Side-chain preferences of a minibinder against a Parabacteroides DUF3859 protein

A tryptophan on a loop marks one edge of the binding site on the target, a DUF3859 domain-containing protein from unclassified Parabacteroides. Beside it run strands rich in aromatic residues, against which a helical binder of 65 residues is modelled. All structures and outcomes described here come from computation, and none has been checked by experiment.

Target sequence: MPKIAPVFSIKSYGLYTAWDRGSKDLPKIIKHTLDIPAELGVEFGFILSVKKGKGEILEYCIDHPPFCDEDGKVMPPFVGTYFVNSNDFEFFLGDTIWEPADDKRGTWTLVVSYKGKEVARKCFNIF

Starting binder: SLLDAVREAVKEQLTPEEIERLVEVVVENGLTPEEARKFVGSQLDNAEESKKYGGRFLNFLLAAN

Predicted starting complex, target first:
Amino acid sequence: MPKIAPVFSIKSYGLYTAWDRGSKDLPKIIKHTLDIPAELGVEFGFILSVKKGKGEILEYCIDHPPFCDEDGKVMPPFVGTYFVNSNDFEFFLGDTIWEPADDKRGTWTLVVSYKGKEVARKCFNIF
Amino acid sequence: SLLDAVREAVKEQLTPEEIERLVEVVVENGLTPEEARKFVGSQLDNAEESKKYGGRFLNFLLAAN
Repeated sequence: MPKIAPVFSIKSYGLYTAWDRGSKDLPKIIKHTLDIPAELGVEFGFILSVKKGKGEILEYCIDHPPFCDEDGKVMPPFVGTYFVNSNDFEFFLGDTIWEPADDKRGTWTLVVSYKGKEVARKCFNIF
Repeated sequence: SLLDAVREAVKEQLTPEEIERLVEVVVENGLTPEEARKFVGSQLDNAEESKKYGGRFLNFLLAAN
């Protein structure tokens, strides 16, 4: 019979403490909210808990407002993978608002998928 | 060795501090060579994406428990 499937759950979402590059700790939740102020340095997203998934690959996608890169081209959705390194795994998916803050206003849709199936989603409104 | 292969695979894309954290993940979680290969591949893909954002996404992945 098939192996036990990984179990996914959103542990927290909203506003988080600023990223500390010298720390192995995840950012800490400040406030559970889907409404995020468009201010420089604000960190938002969610922490996903993954049980029984060691060795698996997750895919993420961050769809965002149509702000531009340095060359004036609209940036595509941010995409990538997470390797699940333990059977009790947690990771943060999100972003920190950067200059200019104004063009970050709008809907940010954060999705995690496993084997082509969506396992987590949150839509934030940057206002 | 496995750790030497990991270090070599990422040396052009990651800082020494980031490499040390990556190695710690491999050791602390007892990753097999196949698992380590997948992990390294994921980290390299994310490092390429993070260049657009000053490395923010890569650091988030290294901070996962």

Each design alters the parent sequence, meaning the best binder found up to that point, and is compared with it. All changes are in the binder, and target residues are identified as such.

(1) Applied to the starting binder, E35H, N46A, E49Q and F60L are together predicted to be strongly detrimental to binding. No reliable pose emerges. In the parent, E35 rests on target G55 and F83, N46 hydrogen-bonds to the backbone of target T81, E49 grazes target V79, and F60 lies against target W19 and F92. Losing a polar anchor and an aromatic ring at once may be too much, but no single change can be blamed.

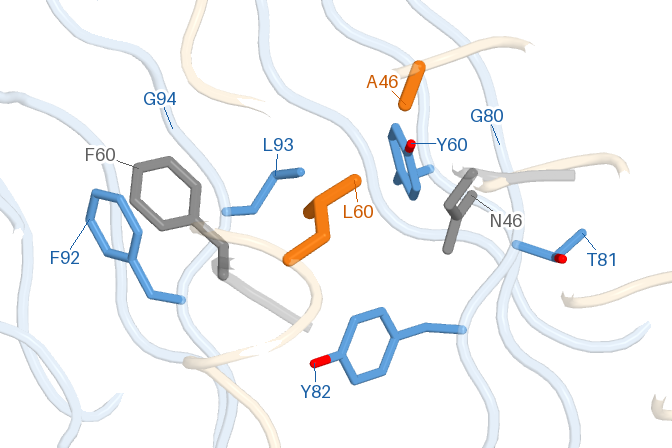
F60L and N46A near target T81, Y82 and F92, with old side chains in gray, new ones in orange and target residues in blue. In every panel, a dashed line is a polar contact in that particular model; the description keeps to bonds found in a majority of the models.

(2) For the Q43M variant, the predicted affinity improves. Neither side chain keeps a steady contact with the target from this position in helix 3. Elsewhere, binder L31 gains a contact with target N85, and binder K38 a hydrogen bond to the backbone of target G55. The effect is presumably indirect, perhaps through the seating of the helix. Q43M is carried forward.

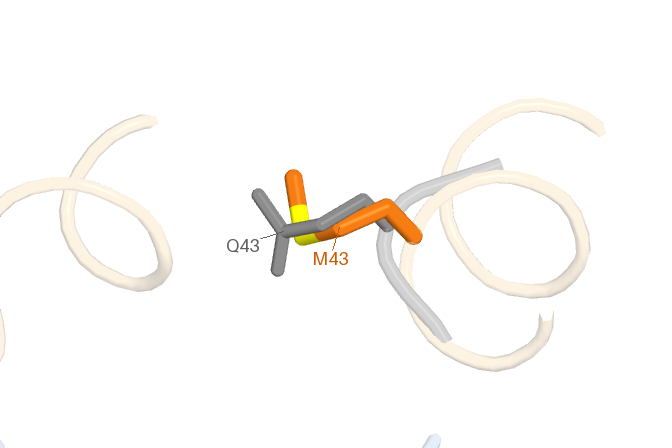
Q43M, with no target residue close enough to be drawn.

(3) Against the parent sequence, the variant with F39L and F60Y wins on predicted affinity. Leucine in helix 3 preserves the hydrophobic contact with target F83. In helix 4, F60 lies against target W19, Y82, F92 and L93, whereas the tyrosine only brushes target Y82, F92 and G94. Binder Q43M stays in place, and binder N59 and A64 pick up target W19 and Y82 respectively, while contacts from the binder loop to target K54 and N85 are lost. These exchanges do not readily explain the gain. Both changes join the parent sequence.

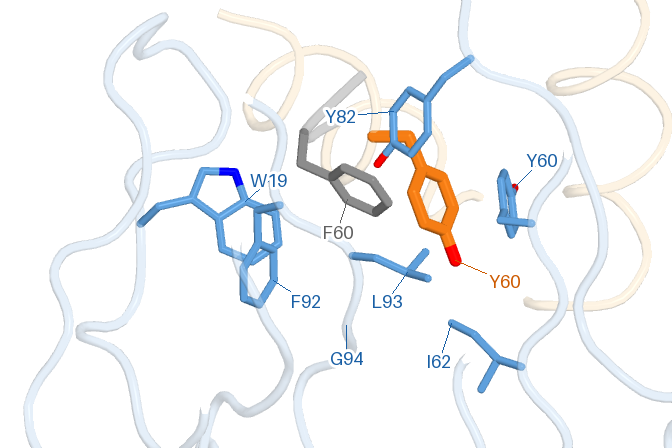
F60Y among target W19, Y82, F92 and G94.

(4) A63E is predicted to be detrimental to binding. The alanine, at the end of helix 4, scarcely reaches target L26, while the glutamate hydrogen-bonds to target N85 and lies against target F89. Its neighbour A64, however, loses target Y82. The new contacts may come at the price of displacing the binder's tail.

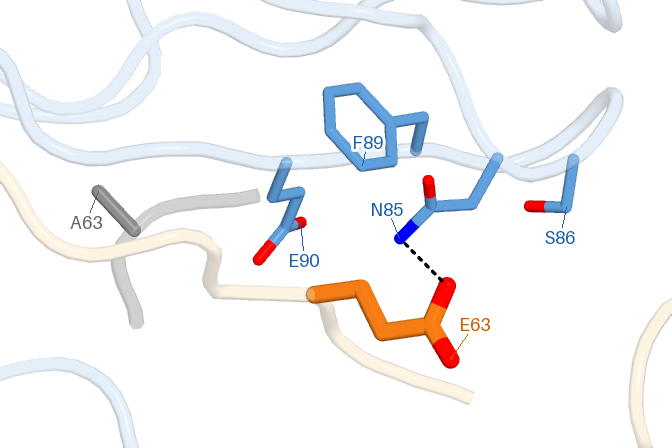
A63E near target N85, S86 and F89, with the old binder superimposed on the new pose.

(5) With E35P, the computed affinity declines sharply. The model finds no dependable pose. The glutamate forms a salt bridge with target K54 and rests on target F83. Proline removes the charge and cannot donate a backbone hydrogen bond, so it may also distort helix 3.

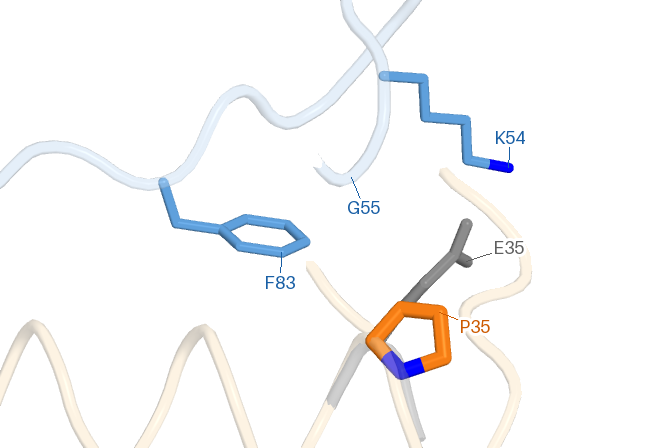
E35P beside target K54, G55 and F83, with the variant superimposed on the parent's pose.

(6) The G30Q variant roughly ties with the parent sequence on predicted affinity. Both residues merely skim target K54 from the loop between helices 2 and 3. Binder E28 loses its salt bridge to target K24 at no evident net cost, which suggests that this pairing is dispensable. The parent keeps its glycine.

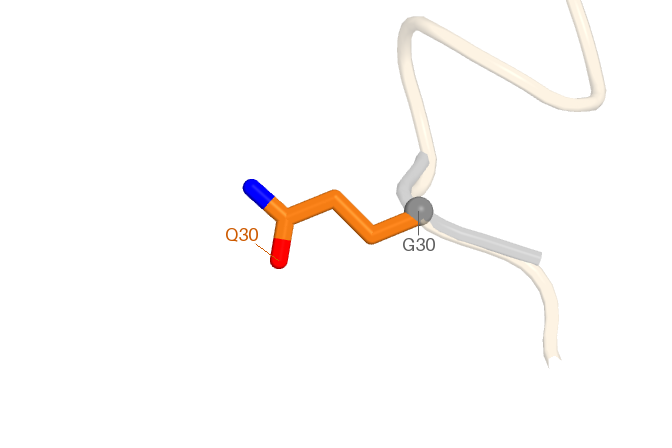
G30Q, with no target residue within drawing range.

(7) Applied together, S42D and K52E are predicted to be highly detrimental to binding. The complex is no longer modelled with confidence. S42 hydrogen-bonds to target T81, while K52 has only slight contact with target M75. A carboxylate pressed against the target strand is the likelier problem, although the charge reversal at position 52 could contribute.

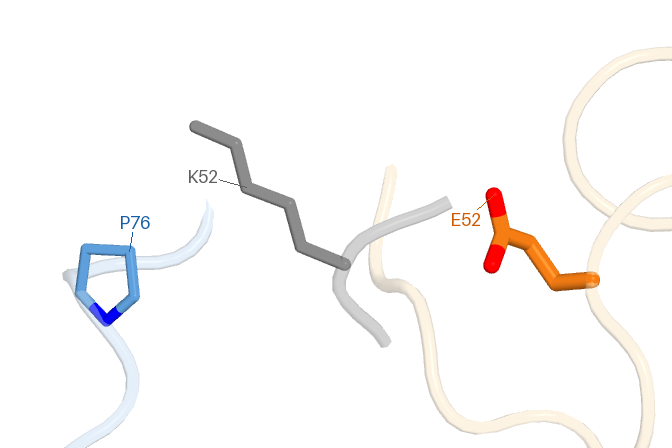
K52E near target P76, with the variant overlaid on the parent's pose.

(8) For the variant with E49D, Y53I, R56L and L62F, the predicted affinity falls steeply. No convincing pose remains. In the parent, E49 lies on target V79, and Y53 rests on target M75 and F78 while hydrogen-bonding to the backbone of target P77. R56 pairs with target D95 and lies against target F78 and W98, whereas L62 has no stable contact. Isoleucine and leucine cannot replace those polar interactions, a plausible cause of the loss.

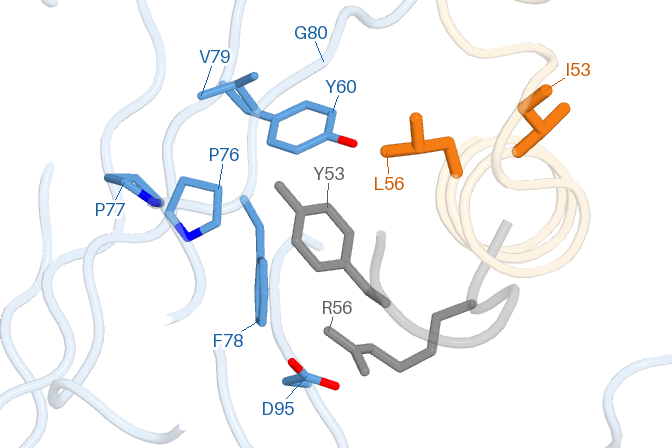
Y53I and R56L near target P77, F78 and D95, with the variant overlaid on the parent's pose.

(9) Against the parent sequence, the combination of E48K, N59Q, L61I and N65Q wins on modelled affinity. Position 48 stays clear of the target, and Q59 rests on target W19 as the asparagine does. I61 reaches target Y82, where the parent's leucine has no steady contact. The terminal Q65 keeps the backbone hydrogen bond with target E90 and adds a bond to the backbone of target K24, though binder R21 loses touch with that lysine. A better-secured C-terminal segment may explain the gain, but no change is tested alone. All four are carried forward.

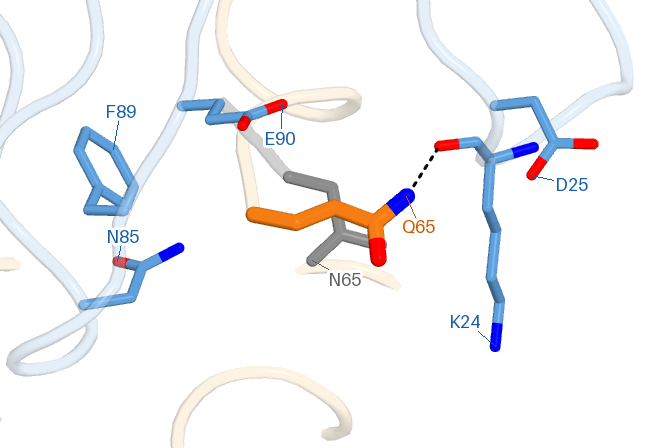
N65Q near target K24, D25, F89 and E90.

(10) The pair L31F and L39V is predicted to be severely detrimental to binding. The resulting pose is unreliable. Both leucines, one in the loop and one in helix 3, lie against target F83. Enlarging one while shortening the other probably spoils the fit around that ring, even though both remain hydrophobic.

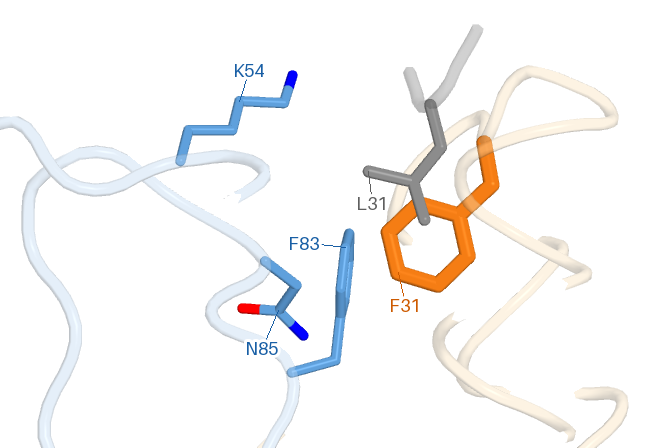
L31F near target K54, F83 and N85.

(11) With R21D, K52I, R56M and A64V, the expected affinity drops sharply. The model cannot place the binder with confidence. In the parent, binder R21 hydrogen-bonds to the backbone of target G22, K52 grazes target M75, R56 engages target D95 and W98, and A64 nestles among target Y82, F89 and F91. The lost arginine interactions and crowding by valine are all possible causes.

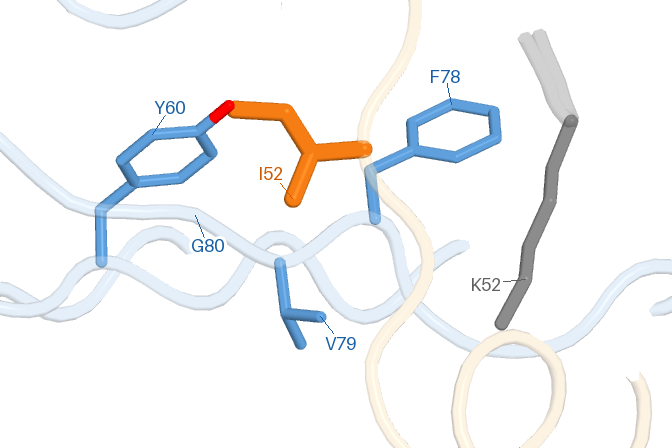
K52I near target Y60, F78 and V79, with the variant placed on the parent's pose.

(12) The variant with Y60F and I61L loses heavily to the parent sequence on predicted affinity. In this parent, binder Y60 lies against target W19, E43 and F92 and hydrogen-bonds to target E43 and T96. Phenylalanine lacks the hydroxyl and keeps only F92 among these partners, while L61 stays on target Y82. New backbone hydrogen bonds from both positions to target Y82 evidently do not compensate. The hydroxyl appears valuable, although the change at 61 may share responsibility.

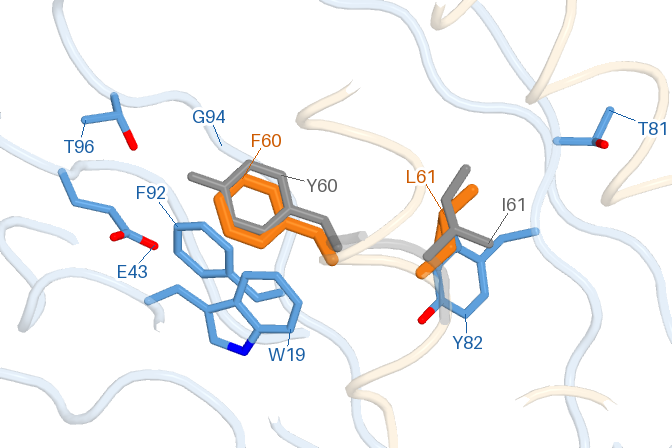
Y60F and I61L among target W19, E43, Y82, F92 and T96.

(13) Applied to the parent sequence, S42L with Y60A is predicted to be very detrimental to binding. No trustworthy pose is found. Leucine cannot make the serine's hydrogen bond to target T81, and alanine has neither the ring nor the hydroxyl with which tyrosine engages target W19, E43, F92 and T96. Either loss might suffice.

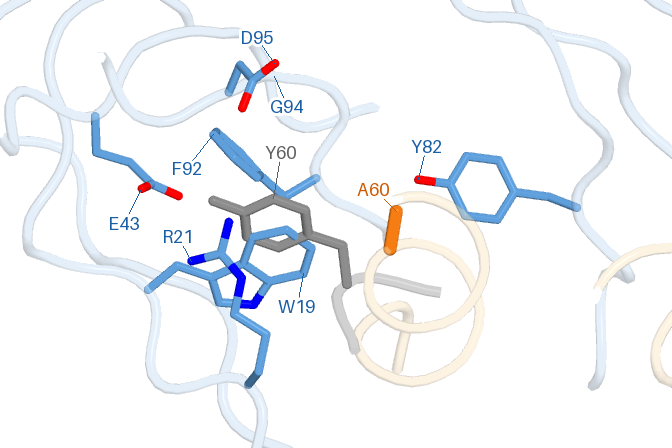
Y60A near target W19, E43 and F92.

(14) For the S42R variant, the predicted affinity declines greatly. This change alone leaves the binder without a credible pose. Serine sits within hydrogen-bonding distance of target T81, and a long, charged side chain probably cannot fit between helix 3 and that strand.

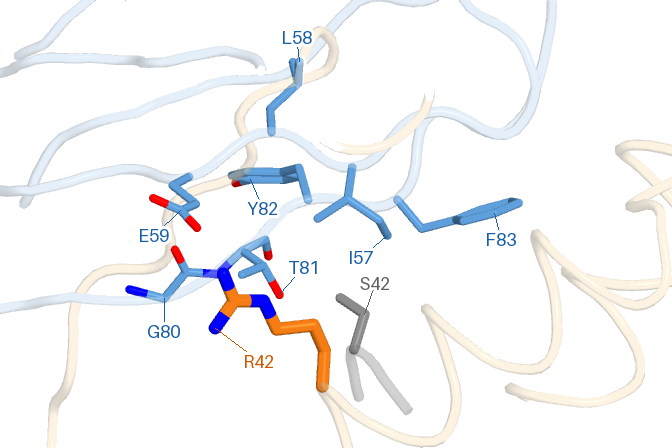
S42R near target I57, T81, Y82 and F83, with the variant placed on the parent's pose.

(15) Against the parent sequence, the variant with S42V, E49K, Q59I and Y60P loses on computed affinity. Valine trades the hydrogen bond to target T81 for packing against target I57, T81, Y82 and F83. The pose survives, suggesting that a compact residue fits here more readily than arginine. K49 keeps target V79 and adds target G80, but I59 and P60 only brush target W19. With the tyrosine's hydrogen bonds gone, and binder F57 and A64 losing target I62 and Y82, a loosened helix 4 may account for the decline.

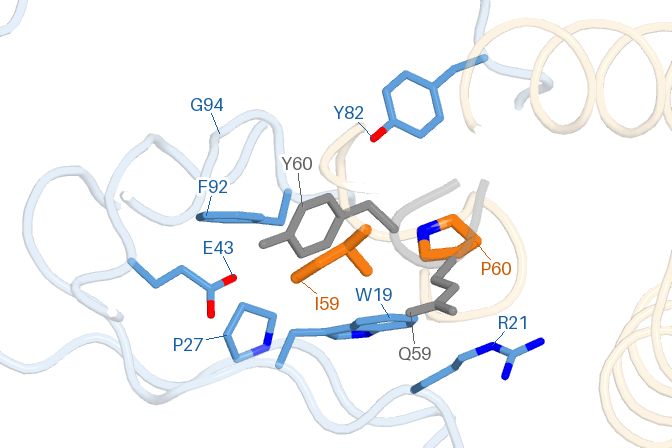
Y60P and Q59I near target W19, E43 and F92.

(16) Together, E28Y and F57I are predicted to be strongly detrimental to binding. E28 has only marginal contact with target K24, and the tyrosine has no steady partner. F57 lies against target I62, F78 and D95, whereas isoleucine meets target Y60 and F78. Since position 28 contributes little contact, the loss of the ring's reach in helix 4 is the more probable cause.

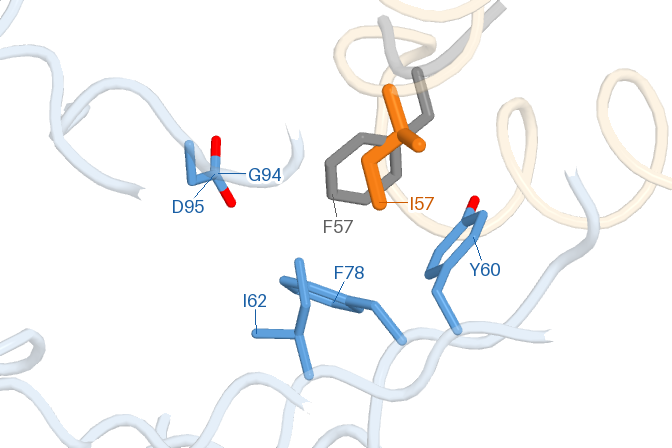
F57I among target Y60, I62, F78 and D95.

(17) With L39F, Q59L, Y60L and I61L, the modelled affinity declines. F39 and L61 keep target F83 and Y82 respectively, and L59 touches target W19 and R21. L60 retains target W19 but gives up target F92 and the hydrogen bonds to target E43 and T96, while binder A64 loses target Y82. The added contacts at position 59 may help explain why the decline is milder than in design 12.

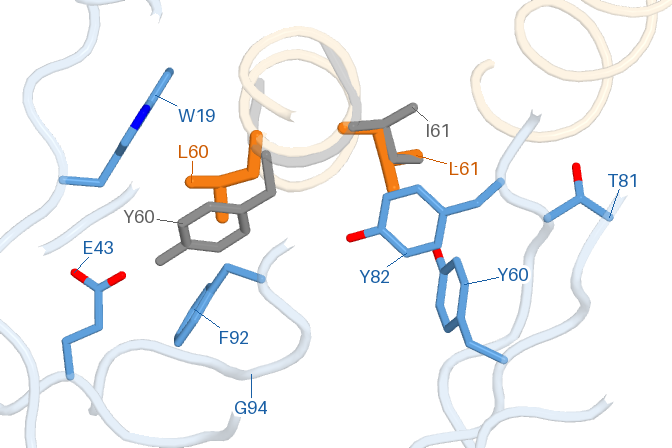
Y60L and I61L near target W19, E43, Y82 and F92.

(18) The A64L variant loses to the parent sequence on predicted affinity. Alanine fits among target Y82, F89 and F91, but leucine lies against target F92 instead, and binder Q65 loses its backbone hydrogen bond with target E90. The larger side chain seems to push the tail out of its niche.

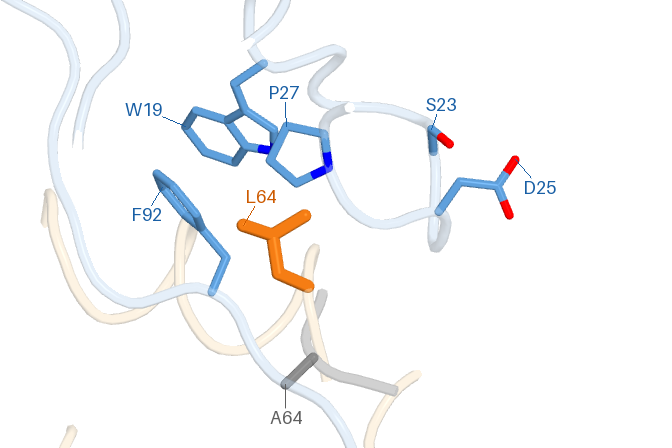
A64L near target W19, P27 and F92, with the old binder superimposed on the new pose.

(19) Applied together, V25I, R56Q, Y60F and I61R are predicted to be highly detrimental to binding. I25 still rests on target N85, but the pose shifts. Q56 loses target D95 and W98, F60 only grazes target F92 and G94, and position 61 moves from target Y82 to W19. Binder F57 leaves target I62, and binder R21 approaches the like charge of target K24. Helix 4 appears to lose several anchors at once.

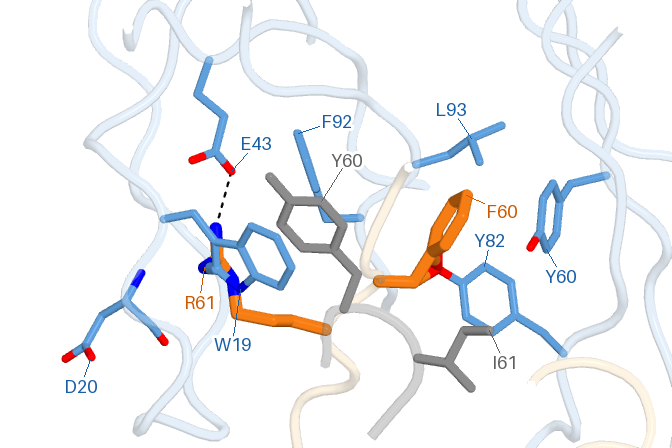
Y60F and I61R near target W19, E43, Y82 and F92.

The best binder overall is design 9, which carries F39L, Q43M, E48K, N59Q, F60Y, L61I and N65Q. Its interface is modelled with confidence, and its predicted binding is far better than that of the starting binder.

Final binder: SLLDAVREAVKEQLTPEEIERLVEVVVENGLTPEEARKLVGSMLDNAKESKKYGGRFLQYILAAQ

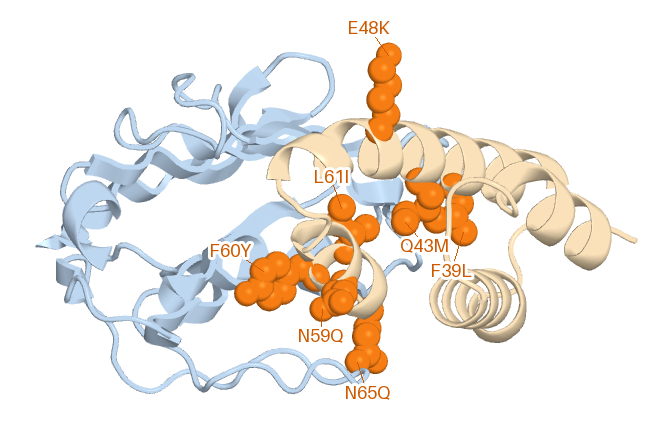
The final complex, with the target in pale blue, the binder in pale orange and side chains that differ from the start as orange spheres.

The predictions favor a binder that combines hydrophobic packing with well-placed polar groups. Helix 4 does best with arginine at 56 for target D95 and W98, phenylalanine at 57 for target I62 and F78, and tyrosine at 60 to reach target W19, E43 and T96. Isoleucine at 61 covers target Y82, a small residue at 64 fits beside target F89 and F91, and glutamine at 65 holds the tail to target K24 and E90. Along helix 3 and the preceding loop, the models favor leucines at 31 and 39 around target F83, glutamate at 35 for target K54, serine at 42 and asparagine at 46 for target T81, and tyrosine at 53 against target F78. Methionine at 43 is predicted to help without steady contact. Many of these preferences are inferred from combined changes. The clearest things to avoid, each computed to weaken binding on its own, are proline at 35, arginine at 42, glutamate at 63 and leucine at 64.